A binder for this site on an SH3b domain-containing protein from Aureibaculum faced a mixed chemical problem. The surface was largely loops, with acidic side chains lying among exposed backbone groups and nonpolar patches. Carboxylates are costly to strip of water unless they find polar partners, whereas nonpolar patches need a close fit.

Target sequence: MKKQIIVLIAVLFSATCSYSQSCPFTSLKVYLIDDGTETNIRATPNGKIVLKLNHEQDYYTVELLALKKEWFKIKTIISIEANDINIPGDIGWIHRSVIGASTRKDVKLLDAPINGTFVGTIEQETGVSVLDVCSDWVKVEFNGSIGWIASEWLCGNPVTTCP

Starting nanobody, the first parent sequence: QVQLVESGGGLVQAGGSLRLSCAASGFIFSKYISYWYRQAPGKEREWVAAISPRGSYTRYADSVKGRFTISRDNAKNTVYLQMNSLKPEDTAVYYCNVGRFTRRDLMLQYWGQGTQVTVSA

Here is the predicted structure of the unmutated complex.
């Protein structure tokens, strides 16, 4: 039997610099995904936890301001149940794995913003993970497919689909 | 195991009122957004109203705003739809639904069997 060797490819972060460069955007309203645990808000990317959000009987929206690696800079946490939410220092950081939005309509995924190539279609009223934001374009993940959608077709409301 | 049971439907004249109830069991009701949907004969199911887990956030379809009120009583595991100023166009089977579509697990939505509402001219 031939022995299969799994080649462990070490991807240096510097080798992906052009891939990981941020594209500016002003802000984007999104909702927090309940992954079965409390959501941690941190003072710095991957830093000290300054606030924990409980999902047992509430839903939350946040305003995304920037992305650094896998961490979104946020402000303006709104509790759907109208609980007071205050981030110590007014600015927080949250891991992108808990950032979601829903599609307003059937949308095409593109492999790049603006002039990208078609990757697939996501049906309307579908929840997606938000991975990145560039101007008016949002990089999403759904069922293993990754692509860009114009932000106008996404809904950050955790209760409705923004009809 | 999971059950949503709608009740309170019936025949009513235009301008009348009905109150629908949906009793929930078999899951932690207070963690879920509750919805009412309806389906008229020959039409697709349409959303009517939504209420947040603690009841402080409500939303309505434009066709029912000002006439219908959604509410919930978590102690009784029940969601309600008060329907006033009923019109023949409100004739449909009304469905209770609960969900947490902010999660990736598609099996978090539960549906009732429906209750018929008929509004005569």
């Amino acid at each position: 039997m031939k022995k299969q060797i799994i080649v462990l490819i070490a991807v240096l972060f510097s080798a992906t610099c052009s891939y990981s460069q941020s594209c500016p955007f002003t802000s984007l309203k999104v909702y927090l995904i309940d992954d079965g645990t409390e959501t941690n808000i941190r003072a710095t990317p991957n830093g000290k936890i300054v606030l924990k959000l409980n999902h047992e009987q509430d839903y939350y929206t946040v305003e995304l301001l920037a992305l650094k690696k896998e961490w979104f800079k946020i402000k303006t946490i709104i509790s759907i149940e109208a609980n007071d939410i205050n981030i110590p220092g007014d600015i927080g950081w949250i891991h992108r794995s808990v950032i979601g939005a829903s599609t307003r309509k059937d949308v095409k995924l593109l492999d790049a913003p603006i002039n990208g190539t078609f990757v697939g279609t996501i049906e309307q009223e579908t929840g997606v993970s938000v991975l990145d934001v560039c101007s008016d374009w949002v990089k999403v993940e759904f069922n293993g497919s990754i692509g860009w959608i114009a932000s106008e077709w996404l809904c950050g409301n955790p209760v409705t689909t923004c009809p | 195991q999971v059950q949503l049971v709608e009740s309170g439907g019936g025949l009513v004249q235009a301008g009348g009122s009905l109150r629908l109830s949906c009793a929930a069991s078999g899951f932690i009701f207070s963690k879920y957004i509750s919805y009412w949907y309806r389906q008229a004969p020959g039409k697709e199911r349409e959303w009517v109203a939504a209420i947040s887990p603690r009841g402080s956030y409500t939303r309505y379809a434009d066709s029912v705003k000002g006439r219908f009120t959604i509410s919930r009583d978590n102690a009784k595991n029940t969601v309600y739809l008060q329907m006033n100023s009923l019109k023949p166009e409100d004739t449909a089977v009304y469905y209770c639904n609960v969900g947490r579509f902010t999660r990736r697990d598609l099996m978090l939505q539960y549906w009732g069997q429906g209750t018929q509402v008929t509004v005569s001219a």

Residues were numbered sequentially along each chain, without an antibody numbering scheme. All complex structures were predicted, and every effect on binding was computed from them rather than measured.

## Mutant 1: K31R

The binder's K31, in CDR1, lay against the target's E56 and formed a salt bridge with it. Carrying K31R, the predicted complex appeared far more stable than the parent's. R31 still touched E56, but bridged to the target's D34 and hydrogen-bonded through its backbone to the target's Y59. Arginine's longer reach and broader charged group probably suited this acidic cluster. The mutant became the parent sequence.

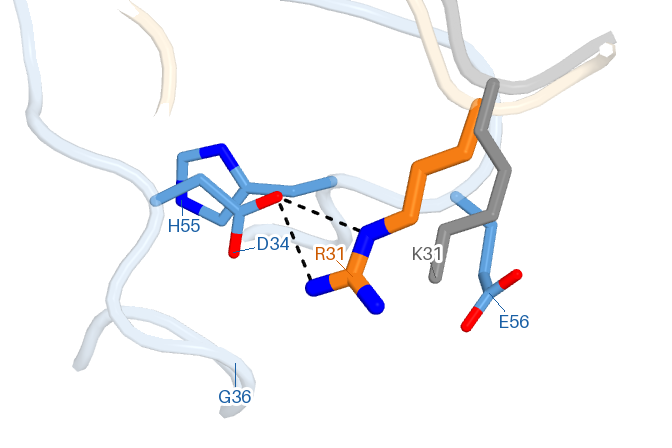
K31R, with the old side chain gray, the new one orange, and target residues D34, G36, H55 and E56 blue. Dashes in these pictures mark polar contacts in a single prediction; only those that persist from model to model count as bonds in the text.

## Mutant 2: G99R

G99, in the binder's CDR3, had no steady contact with the target. After G99R, the binder was predicted to hold on much more tightly. The pose shifted: R99 paired with the target's E125, while the binder's R100 moved from E125 to the target's D34, with which the binder's F101 also gained a backbone hydrogen bond. The extra cation apparently let CDR3 engage both acids. G99R joined K31R in the parent sequence.

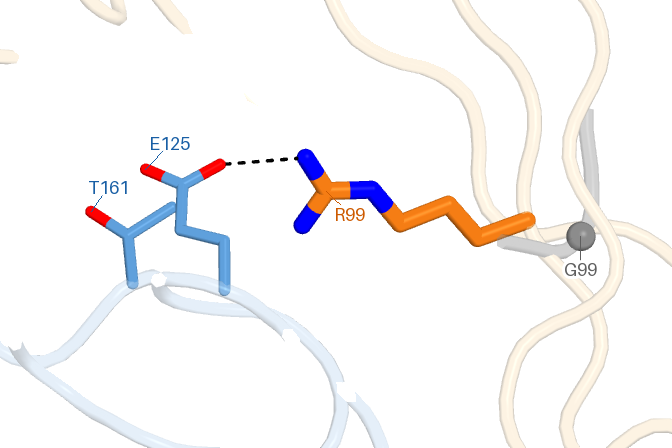
G99R with target residues E125 and T161.

## Mutant 3: Y57D

The binder's Y57, in CDR2, rested on the target's I80 and V159 and hydrogen-bonded to its N157. In the presence of Y57D, predicted binding appeared unaffected. The aspartate retained only I80, and the binder's Y35 lost its hold on V159. The contacts did not explain why these losses were tolerated. The parent was kept.

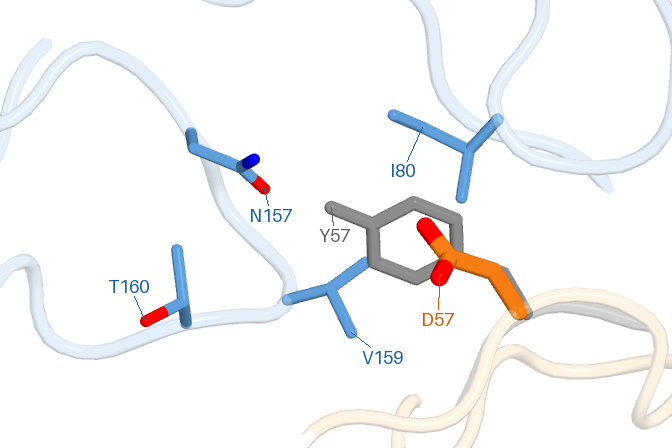
Y57D with target residues I80, N157, V159 and T160.

## Mutant 4: S52K

S52, in the binder's CDR2, hydrogen-bonded to the target's E81. In terms of predicted binding, S52K was a large step backward and was discarded. The nanobody adopted a different pose, with K52 reaching the target's D34, Y59 and the backbone of H55 and D58. Lysine was probably too long for the serine's place, despite its complementary charge.

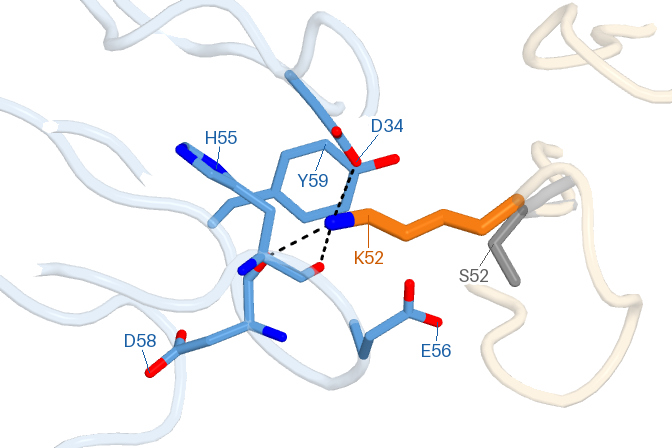
S52K, with the old binder laid onto the new pose, and target residues D34, H55, E56, D58 and Y59.

## Mutant 5: A50Y

The methyl group of the binder's A50, in CDR2, sat against the target's V159. With A50Y, the modelled complex appeared far less stable, and the parent stayed. No reliable pose emerged, so new contacts could not be read. Plausibly, there was no room for a ring.

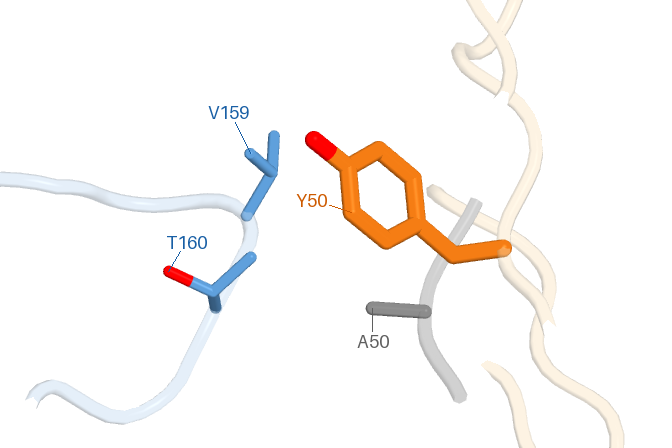
A50Y with target residues V159 and T160.

## Mutant 6: S56T

The binder's S56, in CDR2, nestled against the target's E81, hydrogen-bonding through both side chain and backbone. After S56T, the binder was expected to hold on about as tightly as the parent, which was retained. Threonine preserved the hydroxyl and all these interactions, and its extra methyl seemed to add nothing.

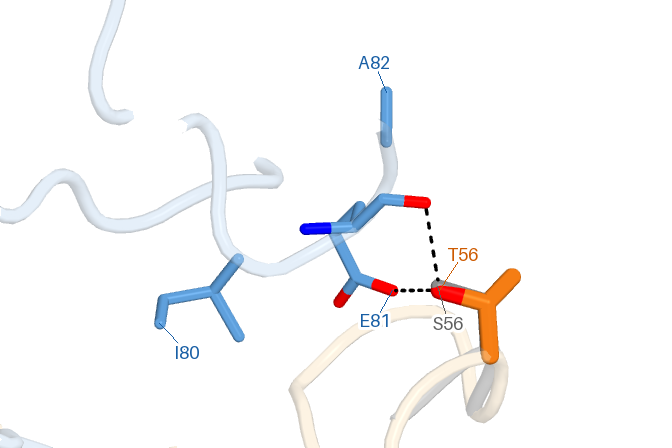
S56T with target residues I80, E81 and A82.

## Mutant 7: S30M

S30, in the binder's CDR1, touched the target's Q57. With S30M present, computed binding appeared unchanged. Methionine touched the same glutamine and found no further partner, suggesting little use for a longer nonpolar chain here. The mutation was not kept.

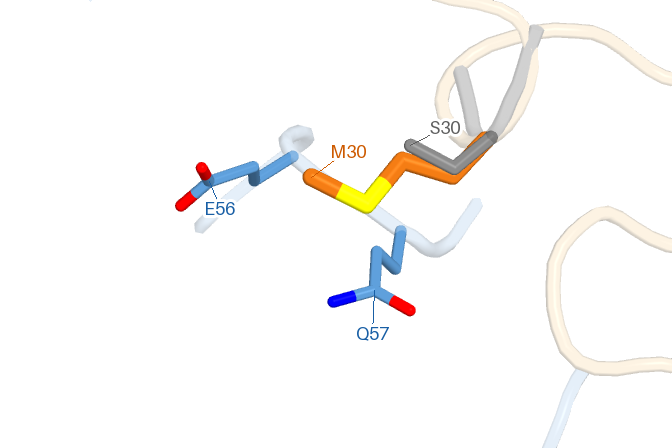
S30M with target residues E56 and Q57.

## Mutant 8: P53E

The binder's P53, in CDR2, leaned on the target's Q57 and Y59. For predicted binding, P53E was a step backward and was dropped. E53 added contact with the target's D58 and a backbone hydrogen bond to its E81, but brought a negative charge close to that glutamate. The binder's R31 also lost its backbone bond to Y59. Repulsion probably outweighed the added contacts.

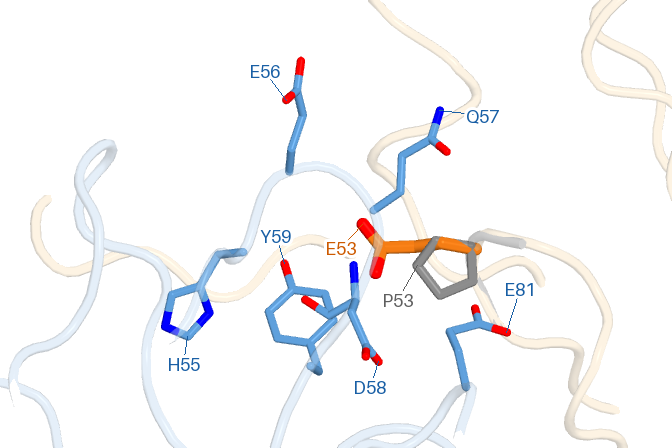
P53E with target residues Q57, D58, Y59 and E81.

## Mutant 9: S56H

The binder's S56 still made its hydrogen bonds to the target's E81. Carrying S56H, the predicted complex appeared as stable as the parent's, so serine stayed. Histidine lost the bond to E81's backbone but kept the others. As with threonine, a polar side chain able to donate a hydrogen bond seemed sufficient.

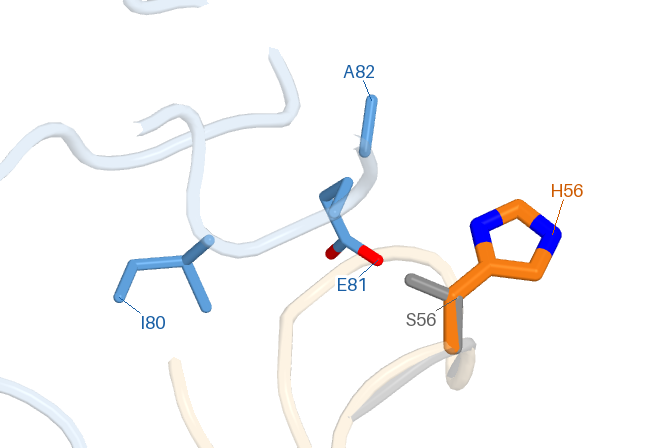
S56H with target residues I80, E81 and A82.

## Mutant 10: P53L

The proline at binder position 53 contacted the target's Q57 and Y59. After P53L, the binder was predicted to hold on more tightly. Leucine kept those contacts, reached the target's D58 and made a backbone hydrogen bond to its E81. Nearby, the binder's R31 lost its bonds to E56 and Y59 of the target and regained a bridge to D34. Like glutamate, leucine supplied the backbone NH that proline lacks, but it filled the space without a charge, which probably made the difference. P53L entered the parent sequence.

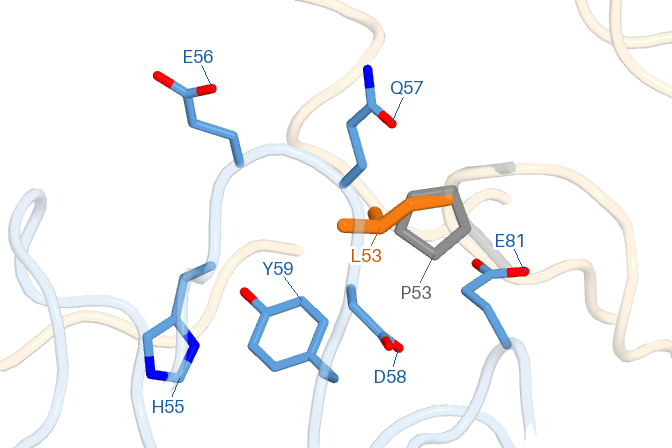
P53L with target residues Q57, D58, Y59 and E81.

## Mutant 11: L53I

The binder's new L53 lay across the target's Q57, D58 and Y59, with its backbone bonded to E81. In the presence of L53I, modelled binding appeared unaffected. Isoleucine reproduced these contacts, suggesting that nonpolar bulk mattered more than branching. Leucine was retained.

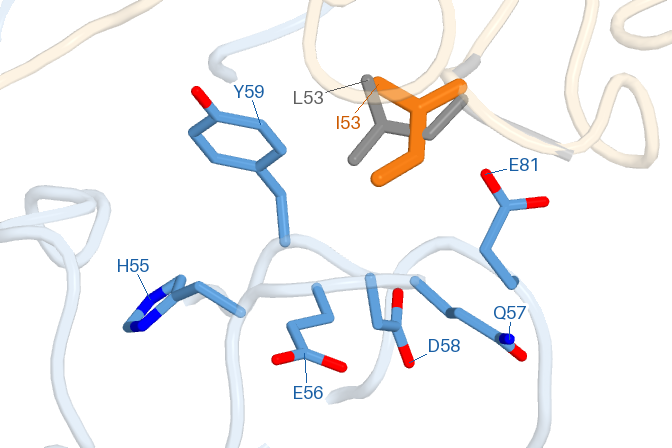
L53I with target residues Q57, D58, Y59 and E81.

## Mutant 12: I33Y

The binder's I33, in CDR1, fitted against the target's Y59, P158 and V159. In terms of predicted binding, I33Y was a major setback and was rejected. Tyrosine kept those neighbors and reached the target's I80, while the binder's Y57 lost contact with the target's T160. The contacts alone did not explain so large a drop, though the ring may have crowded a snug patch.

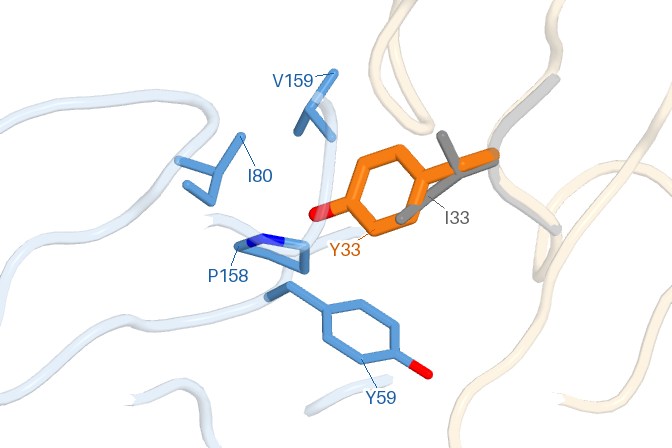
I33Y with target residues Y59, I80, P158 and V159.

## Mutant 13: R54L

R54, in the binder's CDR2, touched the target's Q57 and E81, hydrogen-bonding to Q57's backbone and, through its own backbone, to E81. Carrying R54L, the computed complex appeared as stable as the parent's. Only the bond to Q57 disappeared. This arginine had formed no salt bridge, which may explain why its charge was dispensable. The parent was unchanged.

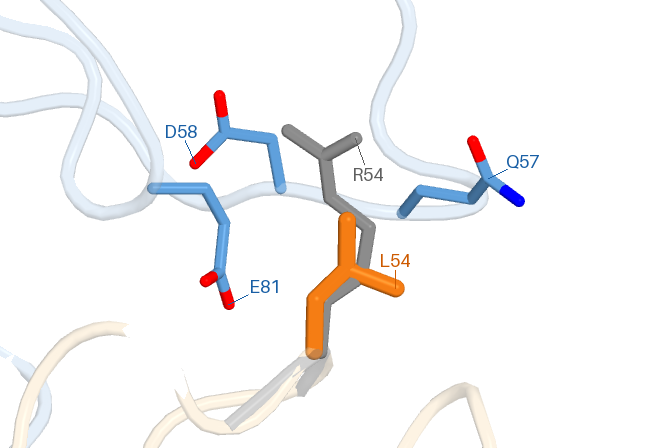
R54L with target residues Q57, D58 and E81.

## Mutant 14: I51Y

The binder's I51, in CDR2, only grazed the target's V159. After I51Y, the binder was predicted to hold on about as tightly as before. Tyrosine made no lasting contact, probably because this position faced away from the target. Isoleucine stayed.

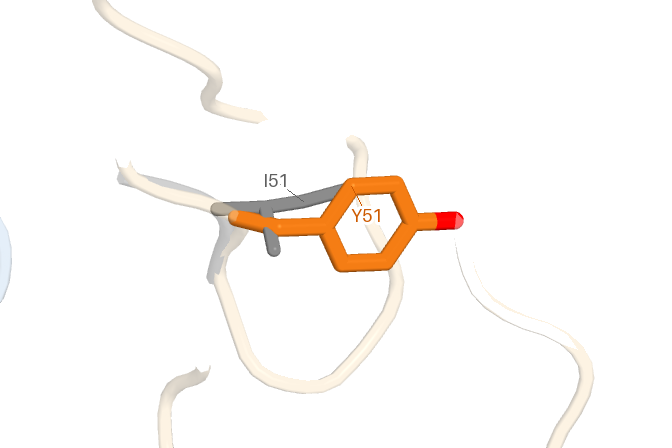
I51Y, with no target residue close enough to be drawn.

## Mutant 15: M107F

M107, in the binder's CDR3, lay along the target's E125, T126 and G127. In the presence of M107F, predicted binding appeared diminished, so methionine was kept. Phenylalanine touched the same residues, leaving the cause unclear, although a rigid ring may have followed this strand less well than a flexible chain.

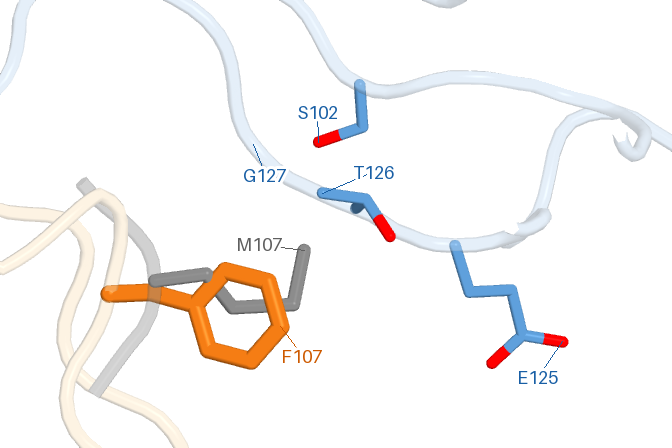
M107F with target residues S102, E125, T126 and G127.

## Mutant 16: F101Y

The binder's F101, in CDR3, nestled among the target's Y31, Y59 and P158, its backbone bonded to the target's D34 and Y59. For predicted binding, F101Y was neither a gain nor a loss and was not adopted. The added hydroxyl bonded to P158's backbone, perhaps only repaying the cost of leaving water, while the binder's W47 lost contact with the target's T161.

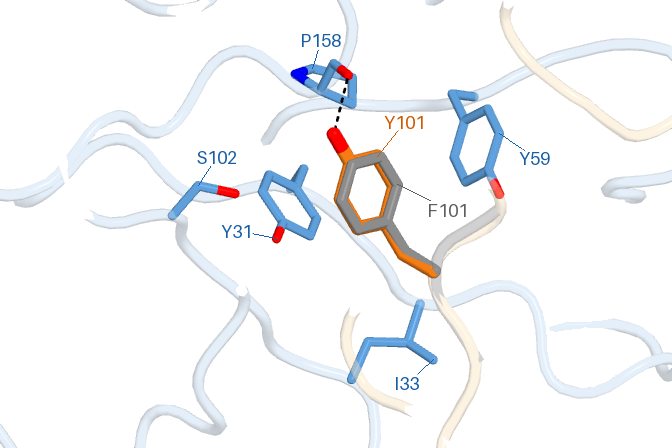
F101Y with target residues Y31, I33, Y59, S102 and P158.

## What the predictions favored

The best design carried K31R/P53L/G99R. Its interface was modelled confidently, and its predicted binding was far better than the starting nanobody's.

Final sequence: QVQLVESGGGLVQAGGSLRLSCAASGFIFSRYISYWYRQAPGKEREWVAAISLRGSYTRYADSVKGRFTISRDNAKNTVYLQMNSLKPEDTAVYYCNVRRFTRRDLMLQYWGQGTQVTVSA

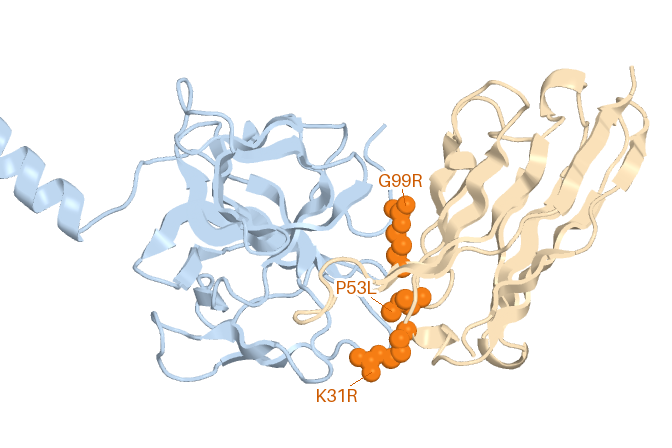
The final complex, with the target pale blue, the binder pale orange, and side chains differing from the start as orange spheres.

The predictions favored arginines placed to pair with target acids: the binder's R31 and R100 with D34, R99 with E125, and R103 with D35. Around the target's Y59, P158 and V159, they favored close nonpolar packing from a small residue at binder position 50, isoleucine at 33, leucine or isoleucine at 53, and an aromatic ring at 101. The target's E81 was well served by serine at binder position 52, a polar donor at 56, and the CDR2 backbone.

Binder positions 30, 51, 54 and 57 tolerated the substitutions tried. The changes to avoid, by these predictions, were an acid at 53, lysine at 52, and aromatic rings at 33, 50 or 107. Added charge or bulk seemed to help only where it fitted the local surface.